A minibinder against a bacterial regulator of ribonuclease activity B domain-containing protein

An aspartate lay in a strand at the middle of the site, between a hydrophobic patch and the open face of a sheet. It belonged to the target, an acidic bacterial protein containing a regulator of ribonuclease activity B domain, which a 64-residue minibinder approached with three strands. Structures and outcomes alike were computed rather than measured, so the effects on binding are plausible estimates at best.

Target sequence: MTEPDIPREELEAMFEAIRENTEWDLDGDLLWGYFFTHSDRETLEKAAEALEADGYELVQIFEAEEDGKGLGEFFLHVERVETHSVDSLHKRNVALTEFADQLGLESYDGMDVGPVEYEEDED

Starting binder: KKKIKIYLTLRLRIVRVRDENGKTYYYFYFYYLLRVRIRDERGNVTTTFYPLFPFFFKYFYYSR

Computed backbone of the complex, before any changes:
């Protein structure tokens, strides 16, 4: 049974929290991250390939652990540099939930955000 | 000679938490994602990611 999408009101609160607590420019590009969960790593690897083909970058696939023991639940973390409004983020969450359902993933587990990292051009 | 670059990137993540009564709350927390990029002598690049402890939580600035 698929979890409902994060309510729009909570995305509004997220944007307010960013404005209140950071100097990040919500009107510009930020590094947005997206998380999925599943009990089978191979299925998450297929999801990662599809997302990479659609312009996301793979950060990692990792297993949830407790005291060094795997719990059998895996996370897929992908990221993308882009600009979001509350509306566009809500639409993205709907689309990613639908993607997760189509691939049979247990959950689309939400997102994070932070400043874009720049690599220094040198050596 | 290997070159190591370390990026400490600040992230804001939203989490869903259910209390003992089944009520859902959304919290935002800051954490650092440590990105360790290693370039070997041949130019091969590997990047490793380490989530670091969240050092503060922000309850929703108004409860819902």
């Amino acid at each position: 049974m698929t979890e409902p999408d994060i309510p729009r009101e909570e995305l509004e609160a997220m944007f307010e929290a960013i404005r209140e607590n950071t100097e990040w420019d919500l009107d510009g590009d930020l590094l947005w991250g997206y998380f999925f969960t599943h009990s089978d790593r191979e299925t998450l690897e297929k999801a990662a390939e599809a997302l990479e083909a659609d312009g996301y970058e793979l950060v990692q696939i990792f297993e949830a652990e407790e005291d060094g023991k795997g719990l059998g639940e895996f996370f897929l973390h992908v990221e993308r540099v882009e600009t979001h409004s509350v509306d566009s983020l809500h639409k993205r969450n709907v689309a990613l939930t639908e993607f997760a359902d189509q691939l049979g993933l247990e959950s689309y587990d939400g997102m994070d955000v932070g400043p874009v990292e720049y690599e220094e051009d040198e050596d | 000679k290997k070159k190591i670059k370390i990026y400490l990137t600040l992230r804001l993540r939203i989490v869903r938490v259910r209390d003992e009564n089944g009520k859902t709350y959304y919290y935002f927390y800051f954490y650092y994602l440590l990105r360790v990029r290693i370039r070997d002598e041949r130019g091969n690049v590997t990047t490793t990611f380490y989530p670091l402890f969240p050092f503060f939580f922000k309850y929703f600035y108004y409860s819902r």

In the starting model, binder residues Arg11, Arg13 and Tyr31 surrounded that aspartate, Asp112, while binder Leu12 paired its backbone with target Val113.

The first round changed binder Pro51 to Tyr, and the predicted interaction was strengthened. The proline, in the third strand, had made no steady contact. The tyrosine hydrogen-bonded to target Gln60 and His77 and lay against Phe62, its ring and hydroxyl probably suiting this partly aromatic, partly polar surface. The variant became the current lead.

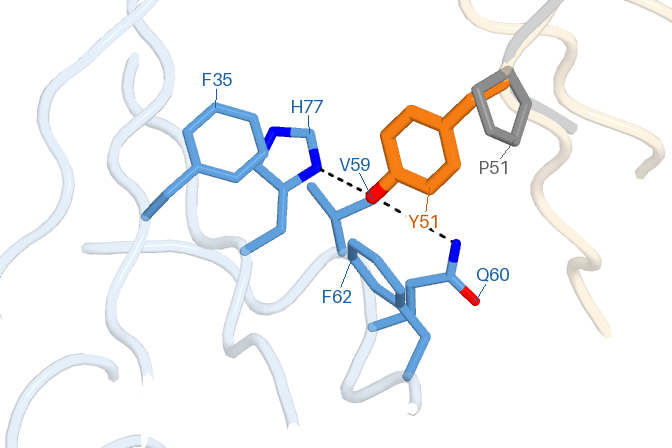
Pro51 to Tyr, with the old side chain in gray, the new in orange and target residues, including Gln60, Phe62 and His77, in blue. In every panel, a dashed line is a polar contact in that particular model; the text follows the consensus of the predictions, so the two can differ.

For Arg13 to Pro, Lys58 to Asn and Phe60 to Tyr in round two, the computed outcome against the current lead was a large loss. The binder could not be placed reliably, leaving the new contacts unknown. Its first-strand Arg13 had touched target Phe35 and Asp112 and formed a salt bridge with Asp109. Proline removes that charge and tends to disrupt strands, although the two loop swaps may have contributed.

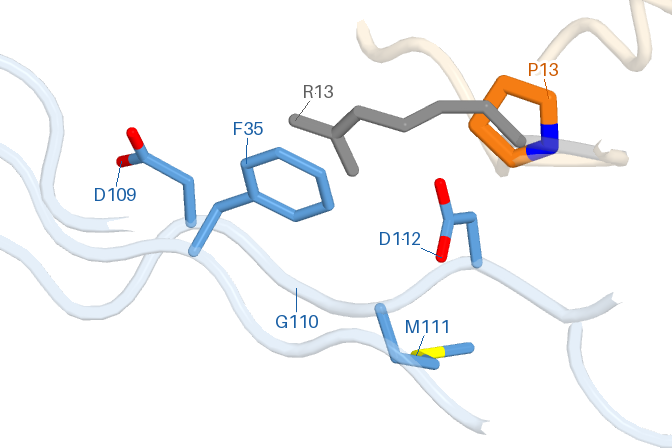
Arg13 to Pro, beside target Phe35, Asp109 and Asp112.

Round three combined Tyr31 to Ala, Val45 to Asn and Phe49 to Thr, and the modelled interaction suffered. In the binder's second strand, alanine gave up the tyrosine's packing and hydrogen bond with target Asp112, the likeliest cost. Binder position 45 still had no steady partner, and Thr49 traded packing for a backbone hydrogen bond with target Gln60.

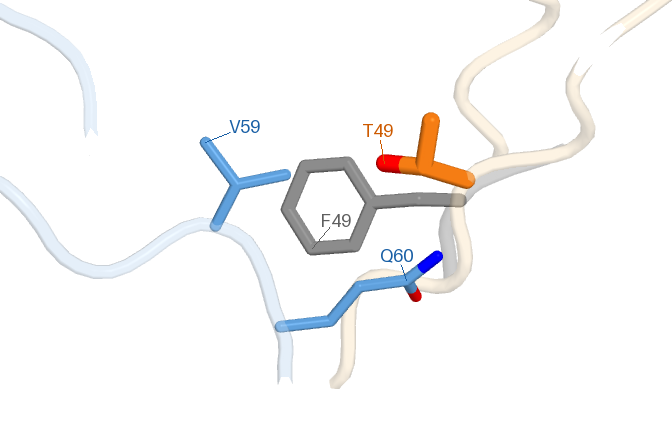
Phe49 to Thr, beside target Val59 and Gln60.

With Ile14 to Leu in round four, the predicted interaction kept the strength of the current lead. This first-strand residue retained target Ile6, Met14 and Met111 as neighbours, adding Glu10 and a backbone hydrogen bond to Met111. The patch apparently accepted either isomer, and the swap was set aside.

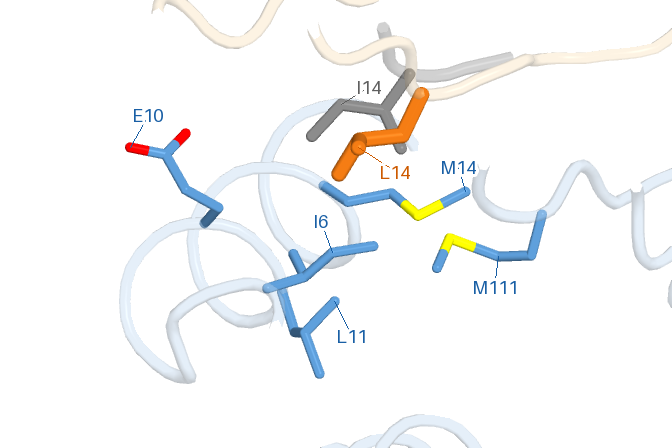
Ile14 to Leu, among target Ile6, Glu10, Met14 and Met111.

Phe49 to Thr, applied alone in round five, yielded a binder predicted to equal the current lead. From the third strand, threonine still touched target Val59 and Gln60 and added the backbone bond. The ring seemed dispensable, which pointed to the other swaps as the source of the loss in round three.

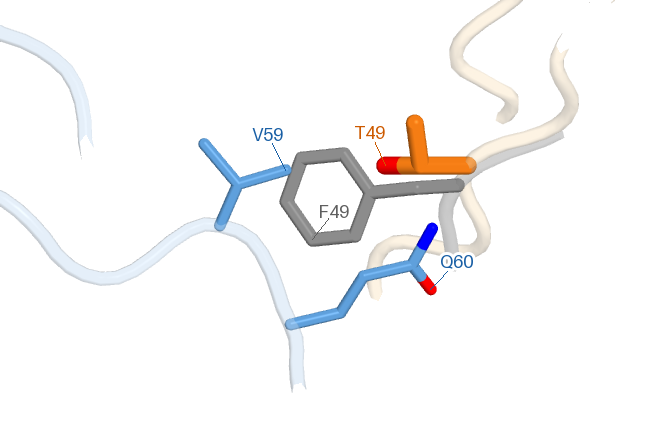
Phe49 to Thr, facing target Val59 and Gln60.

Round six assessed Arg13 to His with Arg37 to His, and the binder was predicted to underperform the current lead by a wide margin. His13 stayed against target Phe35 and Asp112 but lost both bonds to Asp109, while binder position 37 lost its salt bridge to target Asp121. Short and mostly neutral, histidine probably served this acidic surface poorly, though neither swap was isolated.

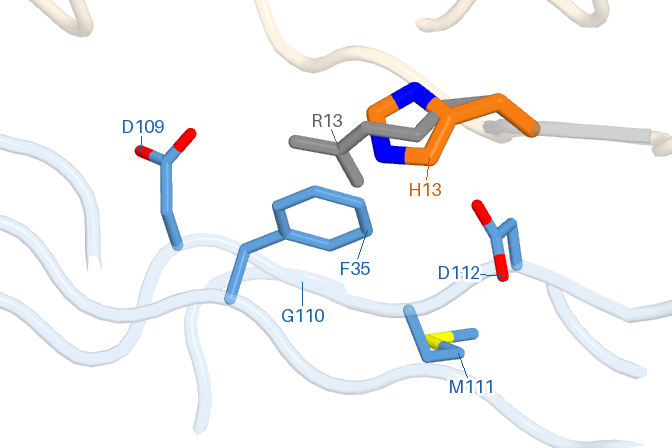
Arg13 to His, near target Phe35, Asp109 and Asp112.

In round seven's variant, Lys3 to Asp, Tyr26 to Arg and Arg35 to Leu, the computed interaction was weakened. On the binder's second strand, Arg26 gained a salt bridge to target Glu10 but left Pro7, and Leu35 exchanged a salt bridge with target Glu79 for contact with Tyr118. Binder position 3 had no steady contact either way. Lost ring packing and reduced positive charge were both plausible causes.

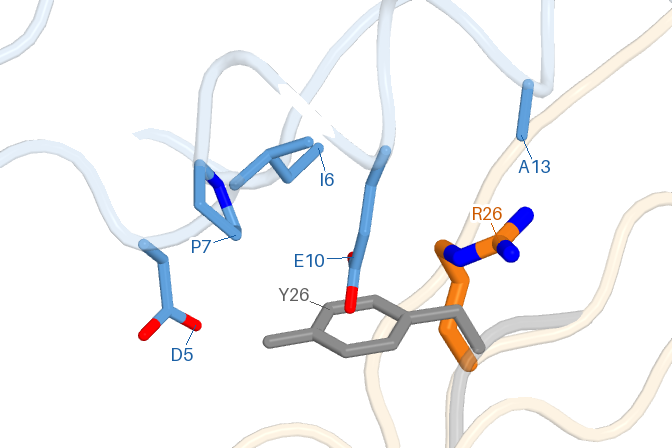
Tyr26 to Arg, beside target Ile6, Pro7 and Glu10.

The predicted outcome for Tyr7 to Ile with Ile14 to Leu, in round eight, was a wash against the current lead. Binder position 7 shifted from target Glu119 to Glu117, and binder Leu14 again bonded to the backbone of target Met111. That extra bond once more brought no evident advantage.

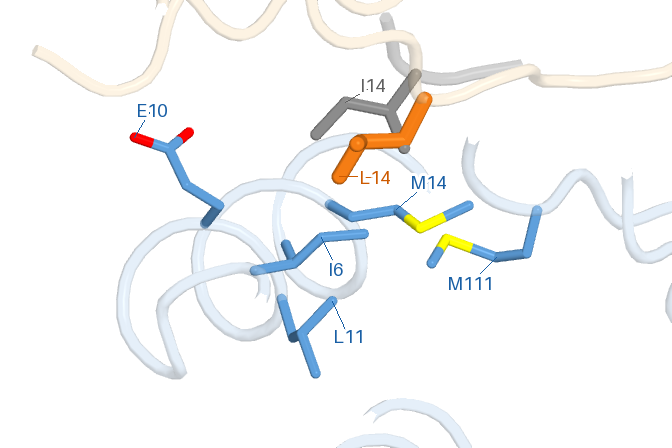
Ile14 to Leu, with target Ile6, Glu10, Met14 and Met111.

When round nine changed Arg11 to Val, the modelled interaction suffered. The first-strand arginine had formed a salt bridge with target Asp112 and reached the backbone of Leu31. Valine kept only packing against target Asp112 and Val113, presumably because it lacked the length and charged tip for more.

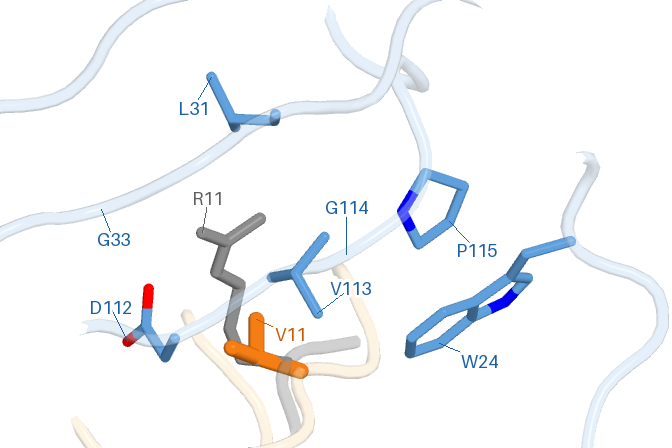
Arg11 to Val, near target Leu31, Asp112 and Val113.

With Tyr7 to Ile alone in round ten, the computed interaction held the strength of the current lead. The first-strand side chain again moved from target Glu119 to Glu117, suggesting that the acidic tail had little preference between the two residues.

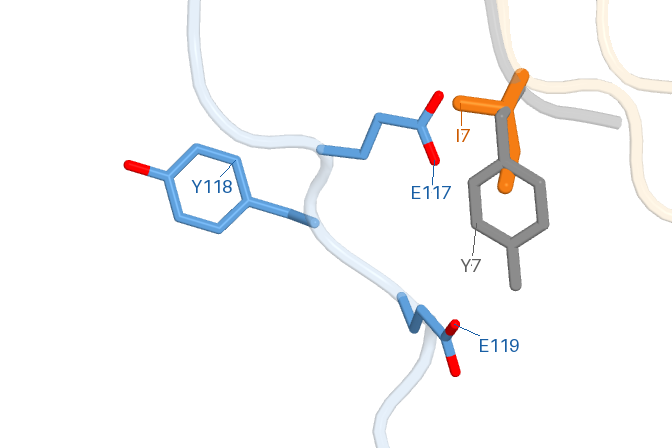
Tyr7 to Ile, along target Glu117, Tyr118 and Glu119.

Phe49 to Thr and Lys58 to Phe, applied in round eleven, yielded a binder expected to match the current lead. Thr49 repeated its backbone bond with target Gln60, while binder Phe58, in a loop, found no steady partner, just as the lysine had not. The current lead still carried only Pro51 to Tyr.

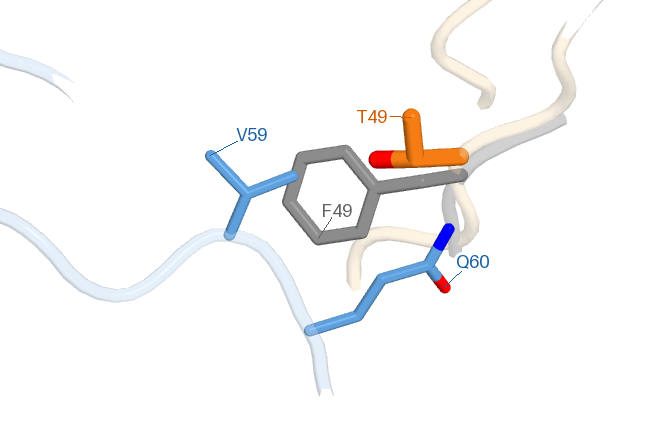
Phe49 to Thr, next to target Val59 and Gln60.

Round twelve assessed Tyr31 to His, and predicted binding fell far below that of the current lead. Histidine kept a hydrogen bond to target Asp112 but no longer packed against it, so the larger ring's fit probably mattered. The contacts did not explain why this cost more than the earlier variant containing alanine.

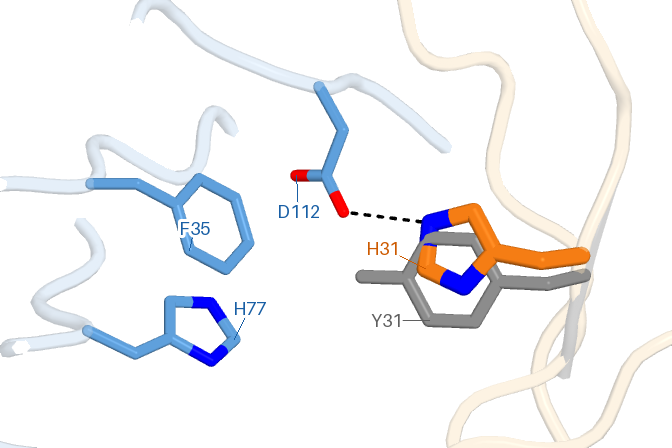
Tyr31 to His, with target Phe35, His77 and Asp112.

In round thirteen's variant, Tyr7 to Ile, Ile14 to Leu and Phe28 to Leu, the modelled interaction was strengthened. Leu28, in the second strand, kept contact with Met14 of the target helix and released Ala13. Since the other two swaps together had been neutral, Leu28 probably made the difference, perhaps by fitting better beside binder Leu14. The gain came even though binder Arg13 lost its bonds to target Asp109. All three swaps entered the current lead.

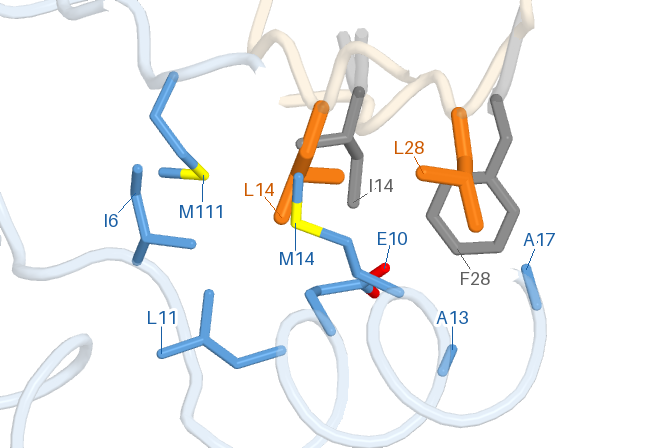
Ile14 to Leu and Phe28 to Leu, around target Glu10, Ala13, Met14 and Met111.

For Arg11 to Tyr with Arg16 to Ile in round fourteen, the computed outcome was a heavy loss against the current lead. Tyr11 preserved the packing but forfeited the salt bridge to target Asp112 and the hydrogen bond to Leu31. Further along the binder strand, Ile16 lost a salt bridge to target Glu3 and bonds to the backbone of Pro4, Tyr108 and Asp109. Bulk apparently could not replace these polar links.

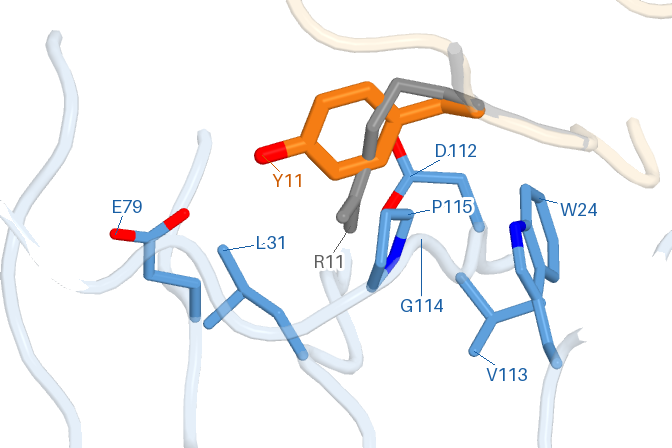
Arg11 to Tyr, beside target Leu31, Asp112, Val113 and Gly114.

Round fifteen brought Leu28 to Tyr, Tyr31 to Ala and Phe49 to Thr, and the predicted interaction suffered. Tyr28 moved off target Met14 toward Ala13 and Ala17, while binder Thr49 made its usual backbone bond. Binder Ala31 again lost touch with target Asp112, a probable cause, though the shift along the helix may also have counted.

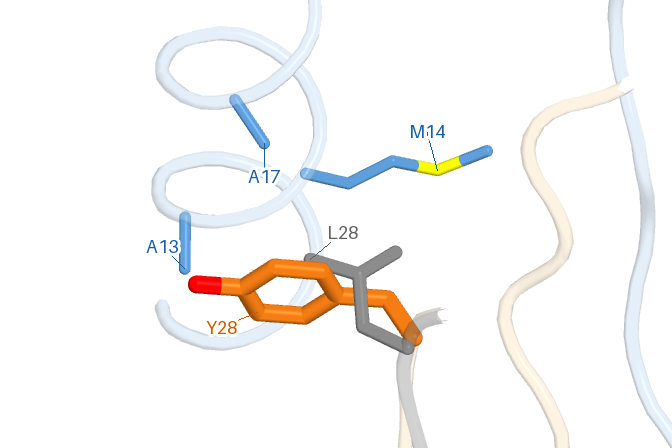
Leu28 to Tyr, against target Ala13, Met14 and Ala17.

With Leu10 to Ile, Arg13 to Lys and Phe49 to Val in round sixteen, the modelled interaction kept the strength of the current lead. Each position retained its target partners: Trp24 for the first, Phe35 and Asp112 for the second, and Val59 and Gln60 for the third. Unlike proline or histidine, lysine preserved a long, positive side chain, which may explain its acceptance. None was carried forward.

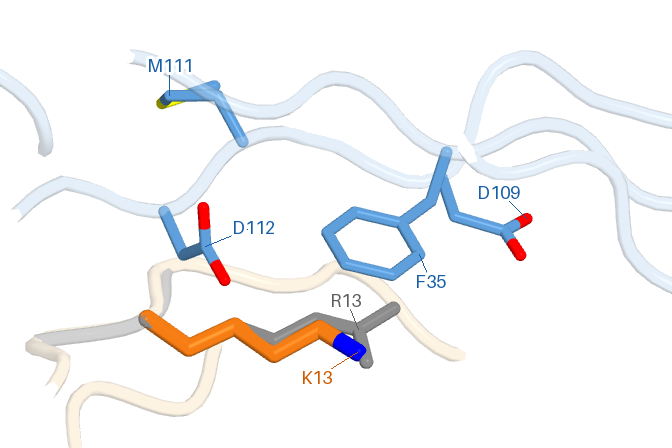
Arg13 to Lys, near target Phe35, Asp109 and Asp112.

Arg18 to Tyr, Leu33 to Thr and Tyr51 to His, applied in round seventeen, yielded a binder predicted to be looser than the current lead. Tyr18 gained a hydrogen bond to target Glu3, and binder position 33 remained marginal. His51 met target Phe35 but lost the tyrosine's contacts with Gln60, Phe62 and His77, probably undoing the benefit of the first round.

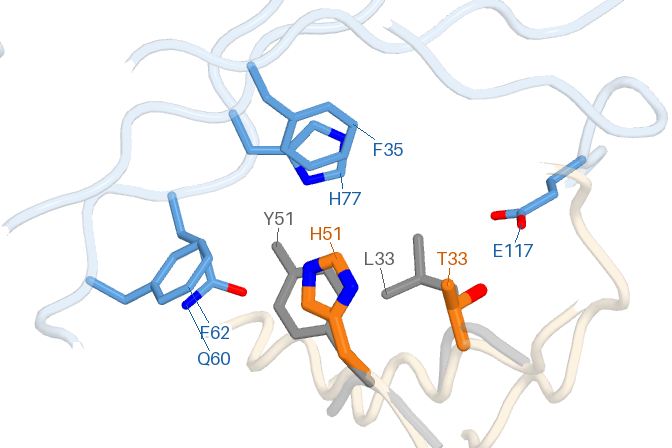
Tyr51 to His and Leu33 to Thr, with target Phe35, Gln60, Phe62, His77 and Glu117.

Round eighteen assessed Val15 to Ser with Phe49 to Thr, and the binder was predicted to outperform the current lead. First-strand Ser15 only grazed target Asp109, where valine had packed, and binder Arg13 recovered its salt bridge to that aspartate. A small polar neighbour may have left the carboxylate more accessible. Binder Thr49, again bonded to target Gln60, had been neutral earlier, but serine was never tried alone. Both swaps were kept.

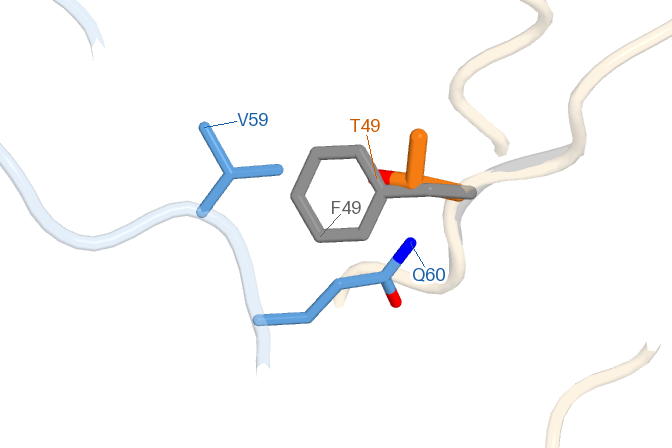
Phe49 to Thr, alongside target Val59 and Gln60.

That design was the best overall, with predicted binding far better than at the start. It carried Tyr7 to Ile, Ile14 to Leu, Val15 to Ser, Phe28 to Leu, Phe49 to Thr and Pro51 to Tyr.

Final binder: KKKIKIILTLRLRLSRVRDENGKTYYYLYFYYLLRVRIRDERGNVTTTTYYLFPFFFKYFYYSR

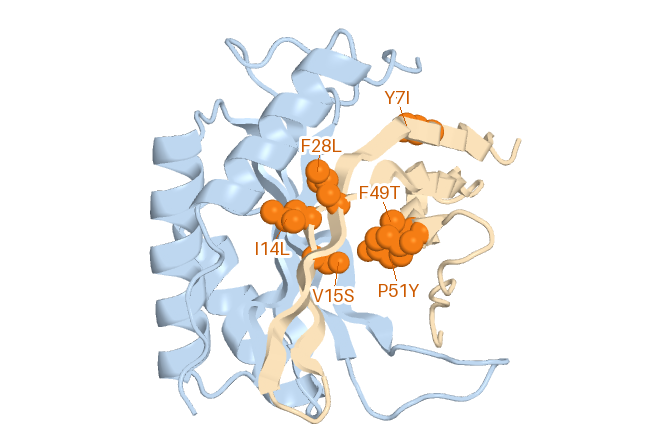
The whole final complex, with the target in pale blue, the binder in pale orange and side chains that differ from the start as orange spheres.

The predictions favored a binder whose first strand paired with the target backbone at Asp109, Met111 and Val113 and offered long, positive side chains: arginine at 11, probably arginine at 16, and arginine or lysine at 13. They favored tyrosine at binder position 31, against target Asp112, and at 51, reaching target Gln60, Phe62 and His77. Binder leucines at 12, 14 and 28 suited the patch around target Met14, and a small polar residue appeared useful at 15, while positions 7 and 49 were tolerant. The models argued against shrinking either tyrosine, placing proline in the pairing strand, or exchanging salt-bridging arginines for neutral residues, even where packing survived.